The target is a BPM/SPOP BACK domain-containing protein from the PACMAD clade.

Target sequence, possibly a single domain: MERMKVICESILSKKLDVESVAGVLALADQHHCSQLKDACIEFIISSNRLDDVVDSQGYSQLKRTCPTVIVEALERSAKSRKI

Starting nanobody, numbered sequentially along its chain: EVQLLESGGGLVQAGDSLRLSCAASGRTDGINLVGWFRQAPGKEREFVAAILWRVGDTYYADSVKGRFTISRDNAKNTVYLQMNSLKPEDTAIYYCAALARVRIGGSDEYESEFYWGQGTQVTVSS

Backbone model:
Amino acid sequence: MERMKVICESILSKKLDVESVAGVLALADQHHCSQLKDACIEFIISSNRLDDVVDSQGYSQLKRTCPTVIVEALERSAKSRKI
Amino acid sequence: EVQLLESGGGLVQAGDSLRLSCAASGRTDGINLVGWFRQAPGKEREFVAAILWRVGDTYYADSVKGRFTISRDNAKNTVYLQMNSLKPEDTAIYYCAALARVRIGGSDEYESEFYWGQGTQVTVSS
């Protein structure tokens, strides 16, 4: 548990990318790293990356293991609305 | 730009079914995702259901799982929400929404835009 929190903090200090973000998001959700989870969701939504993430290797595992994070991403997108 | 036009709302009794439609027009080639949100009187707008435009994967709020089904008709650029076993707490204005890829300014730069329809009223009496 302490080691996973250290790992989550290390990932937060690094730049996210389209190829890995679905896997990172699943990890963050699984281990309750809420700050990292929020960063991943924002990365996916804010810069037009959803289709790219859907095409990534990590998406199918994310959908199977953590489908609620997709709902959370949609709710966040609706609330923040780009105007 | 994307325009969304909802239809199918109405007044029904608890236990009834309704089907909402959302027709998308305009520059629909950038749409990533289409979904439904709802807003009951005195409450904040909440997510109901969504479908990923290209792959067809569906997602639902817990409160509607098993009762509501979202689907897409590719030929009509239309998304449907089949609402079965309606309850008074489903009473709300239902909004169609789309998340779309939008080119900003220069080439190869994109943002996501979130588009809303006008809403259609669903009222479920007990």

All structures and outcomes here are predicted by computation, and none has been measured.

Problem. The starting nanobody is the first template, the best design so far. How does it fare with D57->W in CDR2?

Solution. The design ranks far worse. Binder D57 forms a salt bridge with target K63 and a hydrogen bond with target Y59. With tryptophan, no reliable binding arrangement emerges, plausibly because a bulky, neutral ring cannot replace the carboxylate.

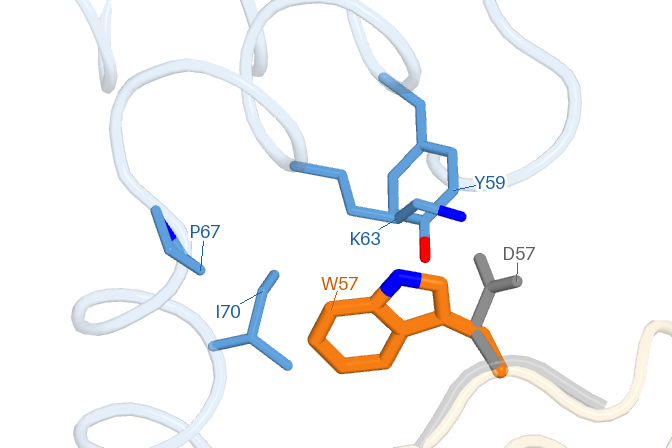
D57->W overlaid on the template's pose, with the old side chain gray, the new one orange, and target Y59, K63, P67 and I70 blue. In every panel, a dashed line is a polar contact in that particular model; the text counts only contacts that most of the models share.

Problem. What does L52->F, also in CDR2, do?

Solution. It ranks better and becomes the template. Leucine lay against target L50, whereas phenylalanine reaches target V54 and Y59, a nonpolar patch that seems to suit a broad ring. Elsewhere, binder R45 gains hydrogen bonds to the backbone of target A78 and R81, though some contacts go, including that of binder L33 with target L74.

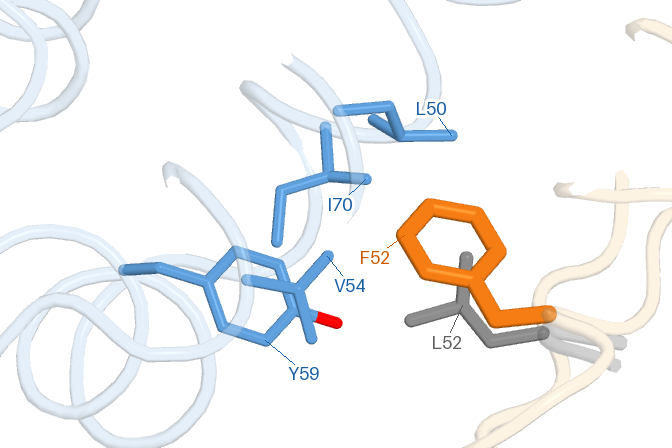
L52->F among target L50, V54, Y59 and I70.

Problem. How does F52->M compare with this template?

Solution. Methionine ranks worse, so F52 stays. The side chain leaves target V54 and Y59 and settles against L50, as leucine did. Hydrophobicity alone appears insufficient, and the ring's shape probably matters.

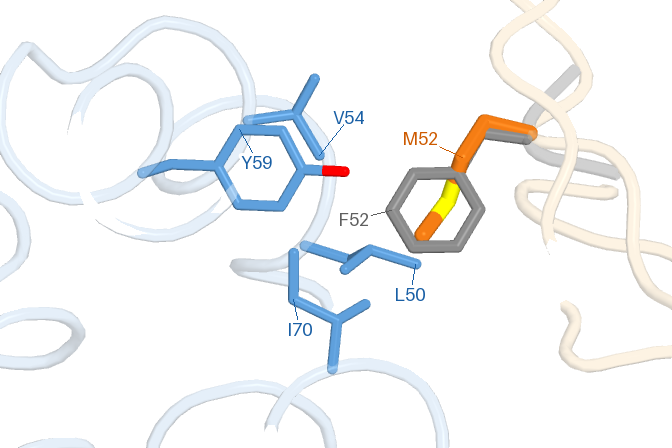
F52->M with target L50, V54, Y59 and I70.

Problem. What happens when CDR3 takes L99->V, R101->E, Y110->W and F114->Y together?

Solution. The combination ranks far worse. In the template, binder L99 touches target I45, R101 and Y110 touch target N48, and F114 meets target S77 and R81. The edited nanobody cannot be placed with confidence. The charge reversal at 101 may contribute, but no single edit can be blamed.

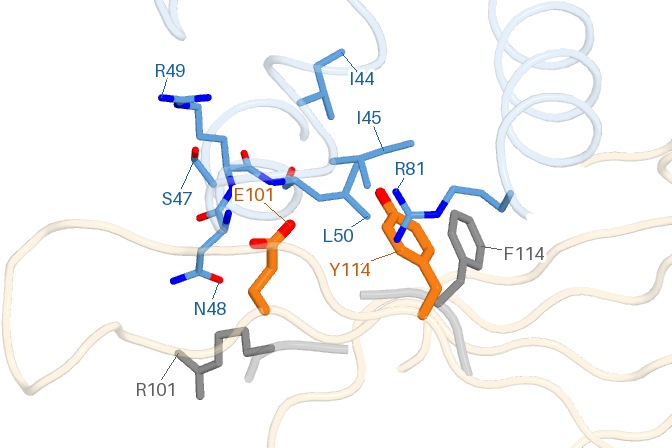
F114->Y and R101->E overlaid on the template's pose, near target I45, N48 and R81.

Problem. Back in CDR2, what follows from F52->R?

Solution. This design ranks far worse. Phenylalanine rested on target V54 and Y59, while arginine yields no dependable model of the complex. Burying a charge against that nonpolar patch is probably costly.

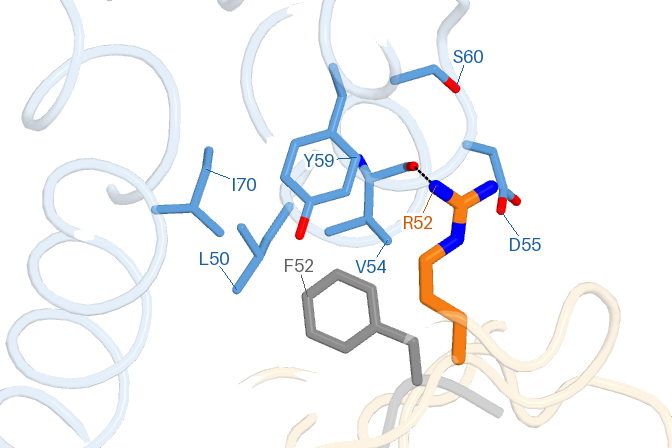
F52->R beside target L50, V54, D55 and Y59.

Problem. How does the template respond to D57->Y?

Solution. With tyrosine it ranks far worse. Aspartate's links to target Y59 and K63 give way to an uncertain placement of the whole binder. Tyrosine can form hydrogen bonds, but like tryptophan it is large and uncharged, which may explain their shared outcome.

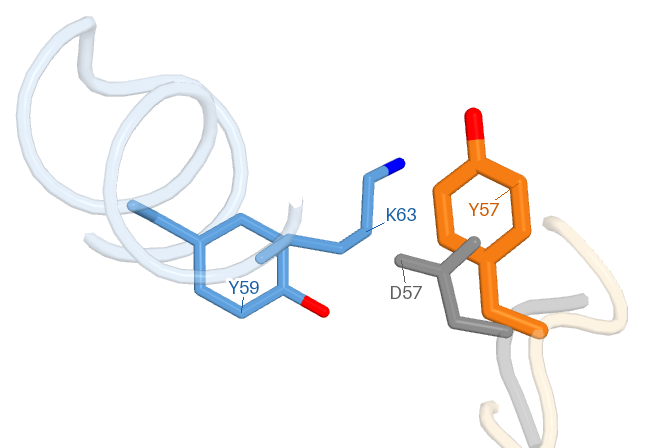
D57->Y superimposed on the template's pose, with target Y59 and K63.

Problem. What is the effect of R101->K in CDR3?

Solution. The design ranks about the same, and the template keeps R101. Lysine lies against target N48 as arginine did, and binder S112 gains a hydrogen bond to that residue's backbone. Either long, positive side chain seems to serve.

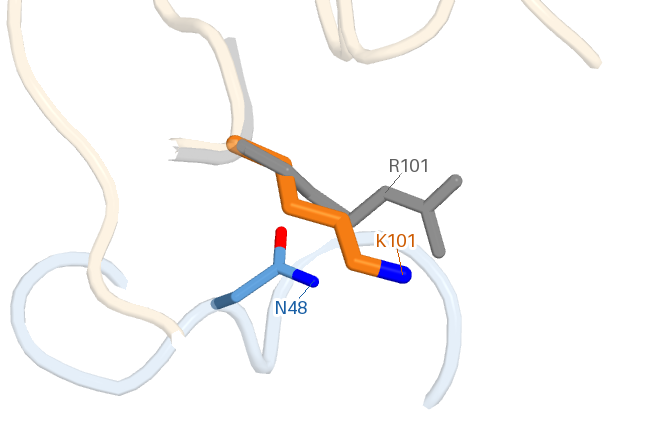
R101->K next to target N48.

Problem. Further along CDR3, how does F114->W fare?

Solution. Tryptophan ranks better and is carried forward. It keeps phenylalanine's contacts with target S77 and R81, adds A78, and hydrogen bonds to the side chain and backbone of S77. The larger ring and its NH donor probably suit this partly polar end of the helix. Binder F47 also gains a hydrogen bond from its backbone to target E75, while binder F52 loses touch with target Y59, and binder L99 with target I45.

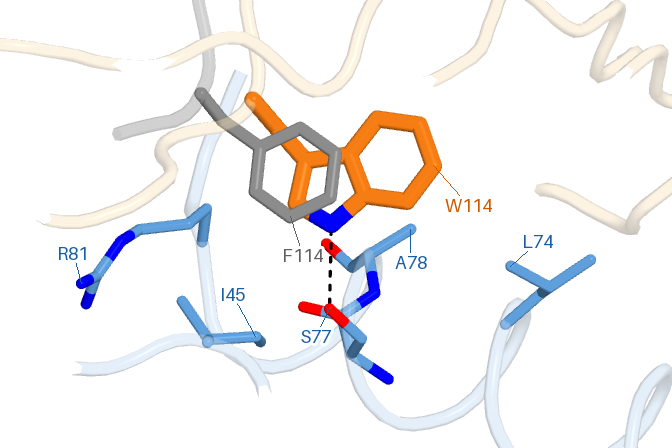
F114->W among target I45, L74, S77, A78 and R81.

Problem. What comes of combining F52->L and R54->Y in CDR2 with E111->K and E113->Y in CDR3?

Solution. The result ranks far worse. Binder R54 had salt bridges to target D51 and D55, and binder E113 had one to target R81, but neither tyrosine holds a lasting contact. Binder L52 keeps target V54 but loses L74. K111 removes a negative charge near target E42, yet only grazes target S46. The lost salt bridges are a plausible cause, though the edits cannot be separated.

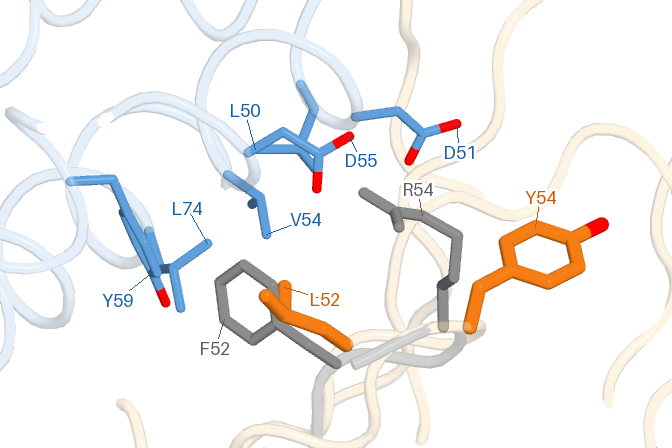
F52->L and R54->Y with target D51, V54, D55 and L74.

Problem. How does Y110->W in CDR3 do on its own?

Solution. It ranks about level with the template, which keeps Y110. Tyrosine's backbone hydrogen bonded to the backbone of target S47 and N48, whereas tryptophan only brushes S46 and S47. The contacts do not explain why this loss costs so little.

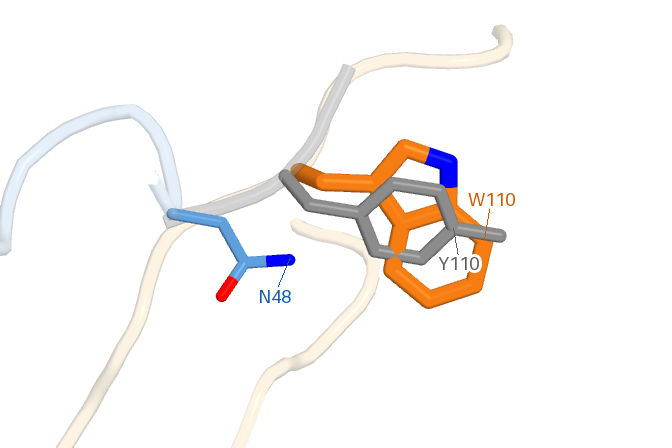
Y110->W near target N48.

Problem. What does D57->S do in CDR2?

Solution. Serine ranks far worse. Where aspartate engaged target Y59 and K63, there is now no trustworthy bound structure. Since serine is small, bulk cannot be the whole trouble at this position, and the missing charge probably matters.

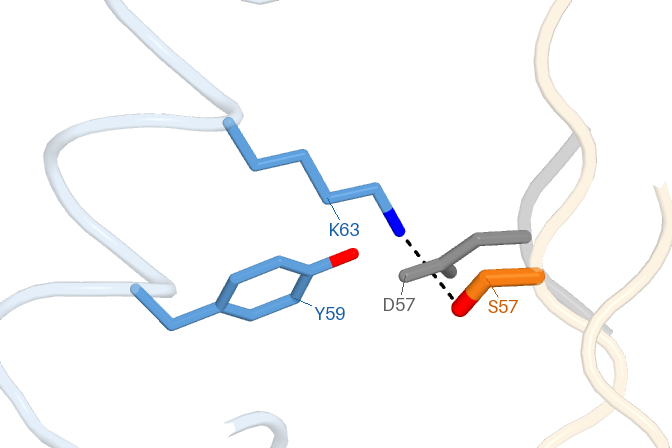
D57->S beside target Y59 and K63.

Problem. Where does W114->L in CDR3 leave the design?

Solution. It ranks far worse. Tryptophan covered target S77, A78 and R81 and hydrogen bonded to S77, while leucine scarcely reaches R81. Hydrogen bonds from binder F47 to target E75 and binder S112 to target I45 also disappear. New nonpolar contacts elsewhere, with target L74 and I45, apparently cannot compensate.

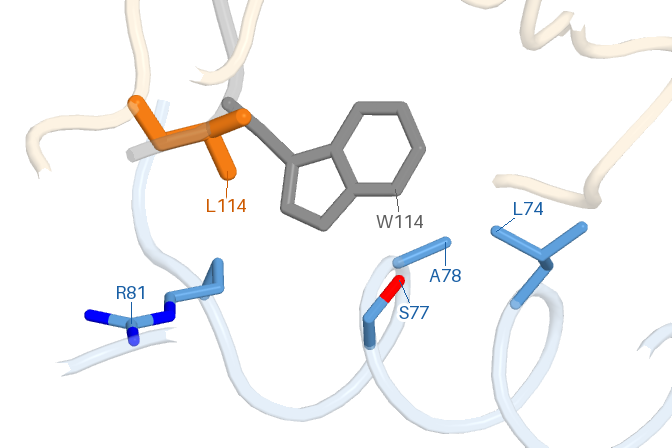
W114->L with target L74, S77, A78 and R81.

Problem. How does a design with R54->Y, D57->R and Y59->M in CDR2, plus R101->Y in CDR3, compare?

Solution. This set ranks far worse. In the template, both arginines pair with target D51, binder D57 pairs with target K63, and binder Y59 lies on target P67, I70 and V71. No convincing complex is predicted after the edits. A positive residue facing target K63 is likely unfavorable, but its share of the outcome is unknown.

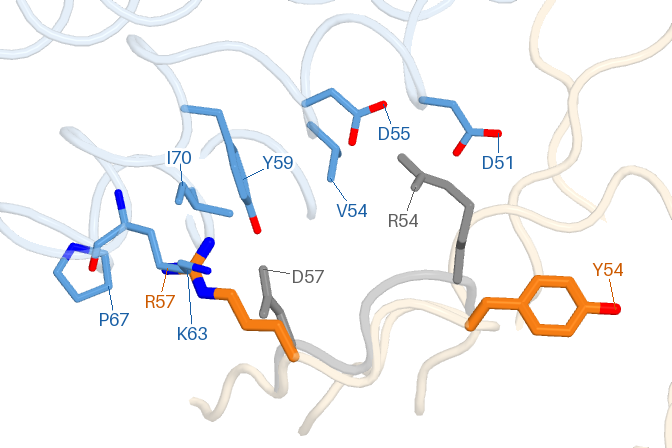
R54->Y and D57->R overlaid on the template's pose, near target D51, D55, Y59 and K63.

Problem. What about D57->E?

Solution. Glutamate ranks far worse. It preserves the salt bridge to target K63 but loses the hydrogen bond to target Y59. Nearby, binder V55 parts from target V54, and binder Y59 from target P67 and V71. The extra methylene may displace the loop, suggesting that this site needs aspartate's length as well as its charge.

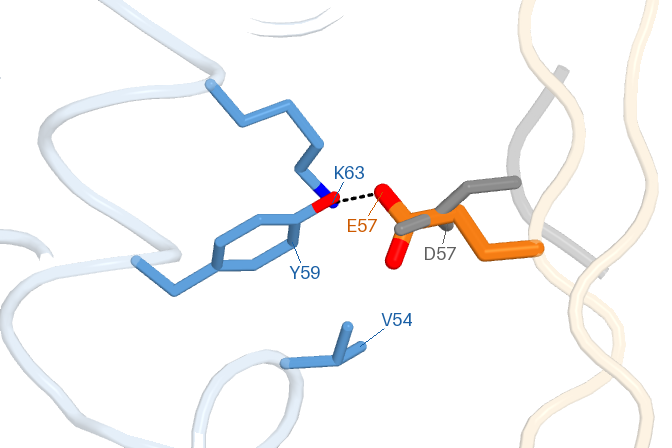
D57->E beside target V54, Y59 and K63.

Problem. What results from N32->L, R54->K, E111->V and W114->L, spread over all three CDRs?

Solution. Together they rank far worse. The original residues met target L50, the acidic pair D51 and D55, S46, and the patch around S77, respectively. The new placement is too uncertain for contacts to be read. W114->L ranked far worse alone and could suffice, so little is learned about the other edits.

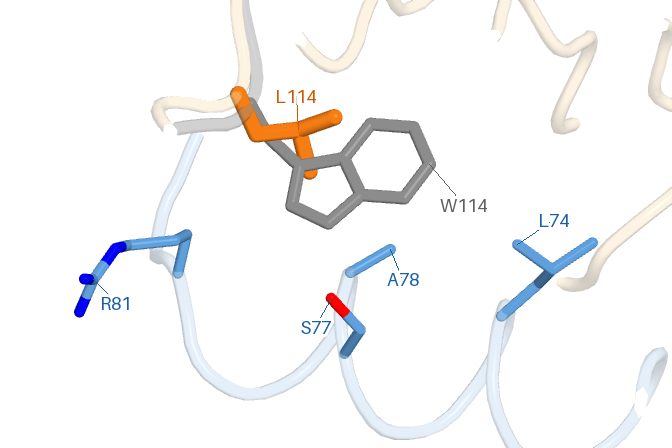
W114->L superimposed on the template's pose, with target L74, S77, A78 and R81.

Problem. How do N32->L and L33->I in CDR1 fare alongside G105->D and E113->D in CDR3?

Solution. The design ranks better, and all four edits enter the template. Binder L32 keeps the contact with target L50, now with a nonpolar side chain, and I33 reaches target L50 as well as L74. Position 105 still makes no stable contact, and D113 gives up the salt bridge to target R81. Binder F52 regains target Y59, and W114 adds target L74. Fuller hydrophobic packing may explain the gain, though no edit is isolated.

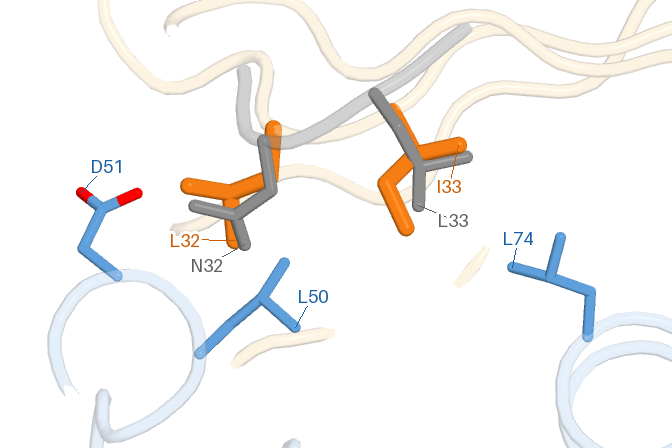
N32->L and L33->I with target L50, D51 and L74.

Problem. What happens with D29->L in CDR1, F52->L in CDR2, and Y110->D and W114->N in CDR3?

Solution. This design ranks far worse and is not kept. Binder L52 only skims target V54, Y59 and L74, where phenylalanine sat closely. N114 hydrogen bonds to the backbone of target S77 and touches A78, but loses L74 and R81. D110 trades packing against target N48 for a hydrogen bond, and position 29 has no persistent contact either way. Losing the rings at 52 and 114 is a likely, though unproven, cause.

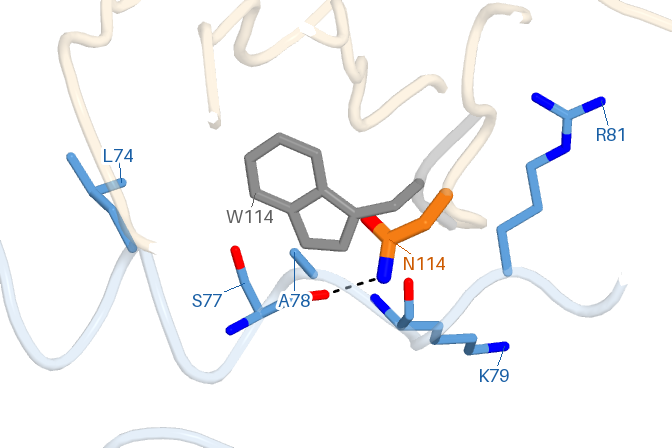
W114->N among target L74, S77, A78, K79 and R81.

The best design overall carries L52->F, F114->W, N32->L, L33->I, G105->D and E113->D. It ranks far better than the starting nanobody, and its interface is predicted with moderate confidence.

Its sequence: EVQLLESGGGLVQAGDSLRLSCAASGRTDGILIVGWFRQAPGKEREFVAAIFWRVGDTYYADSVKGRFTISRDNAKNTVYLQMNSLKPEDTAIYYCAALARVRIDGSDEYESDWYWGQGTQVTVSS

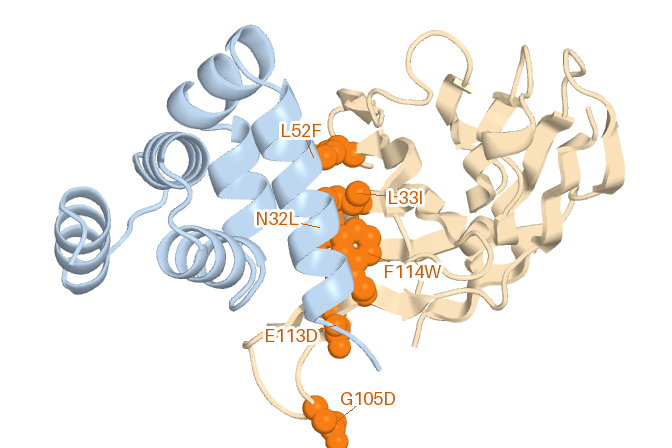
The final complex, with the target pale blue, the binder pale orange and the side chains that differ from the start as orange spheres.

The predictions favor a binder that covers the target's nonpolar helical surface and places matching polar groups around it. Three binder positions have the clearest support. Position 57 favors aspartate, which engages target K63 and Y59 at once. Position 52 favors phenylalanine, spread over target V54, Y59 and L74. Position 114 favors tryptophan, which joins broad packing to a hydrogen bond with target S77.

Less directly, the predictions support aliphatic residues at binder 32 and 33 against target L50, arginine at 54 facing target D51 and D55, and tyrosine at 59 along target P67 to L74, although these positions were only edited in groups. The unedited framework residues F37, F47 and W116 add packing between target V71 and A78. There is some latitude in CDR3, where lysine at 101 or tryptophan at 110 ranks about the same.

The predictions argue against neutralizing or even lengthening binder D57, putting an aliphatic or positive side chain at 52, and shrinking the ring at 114.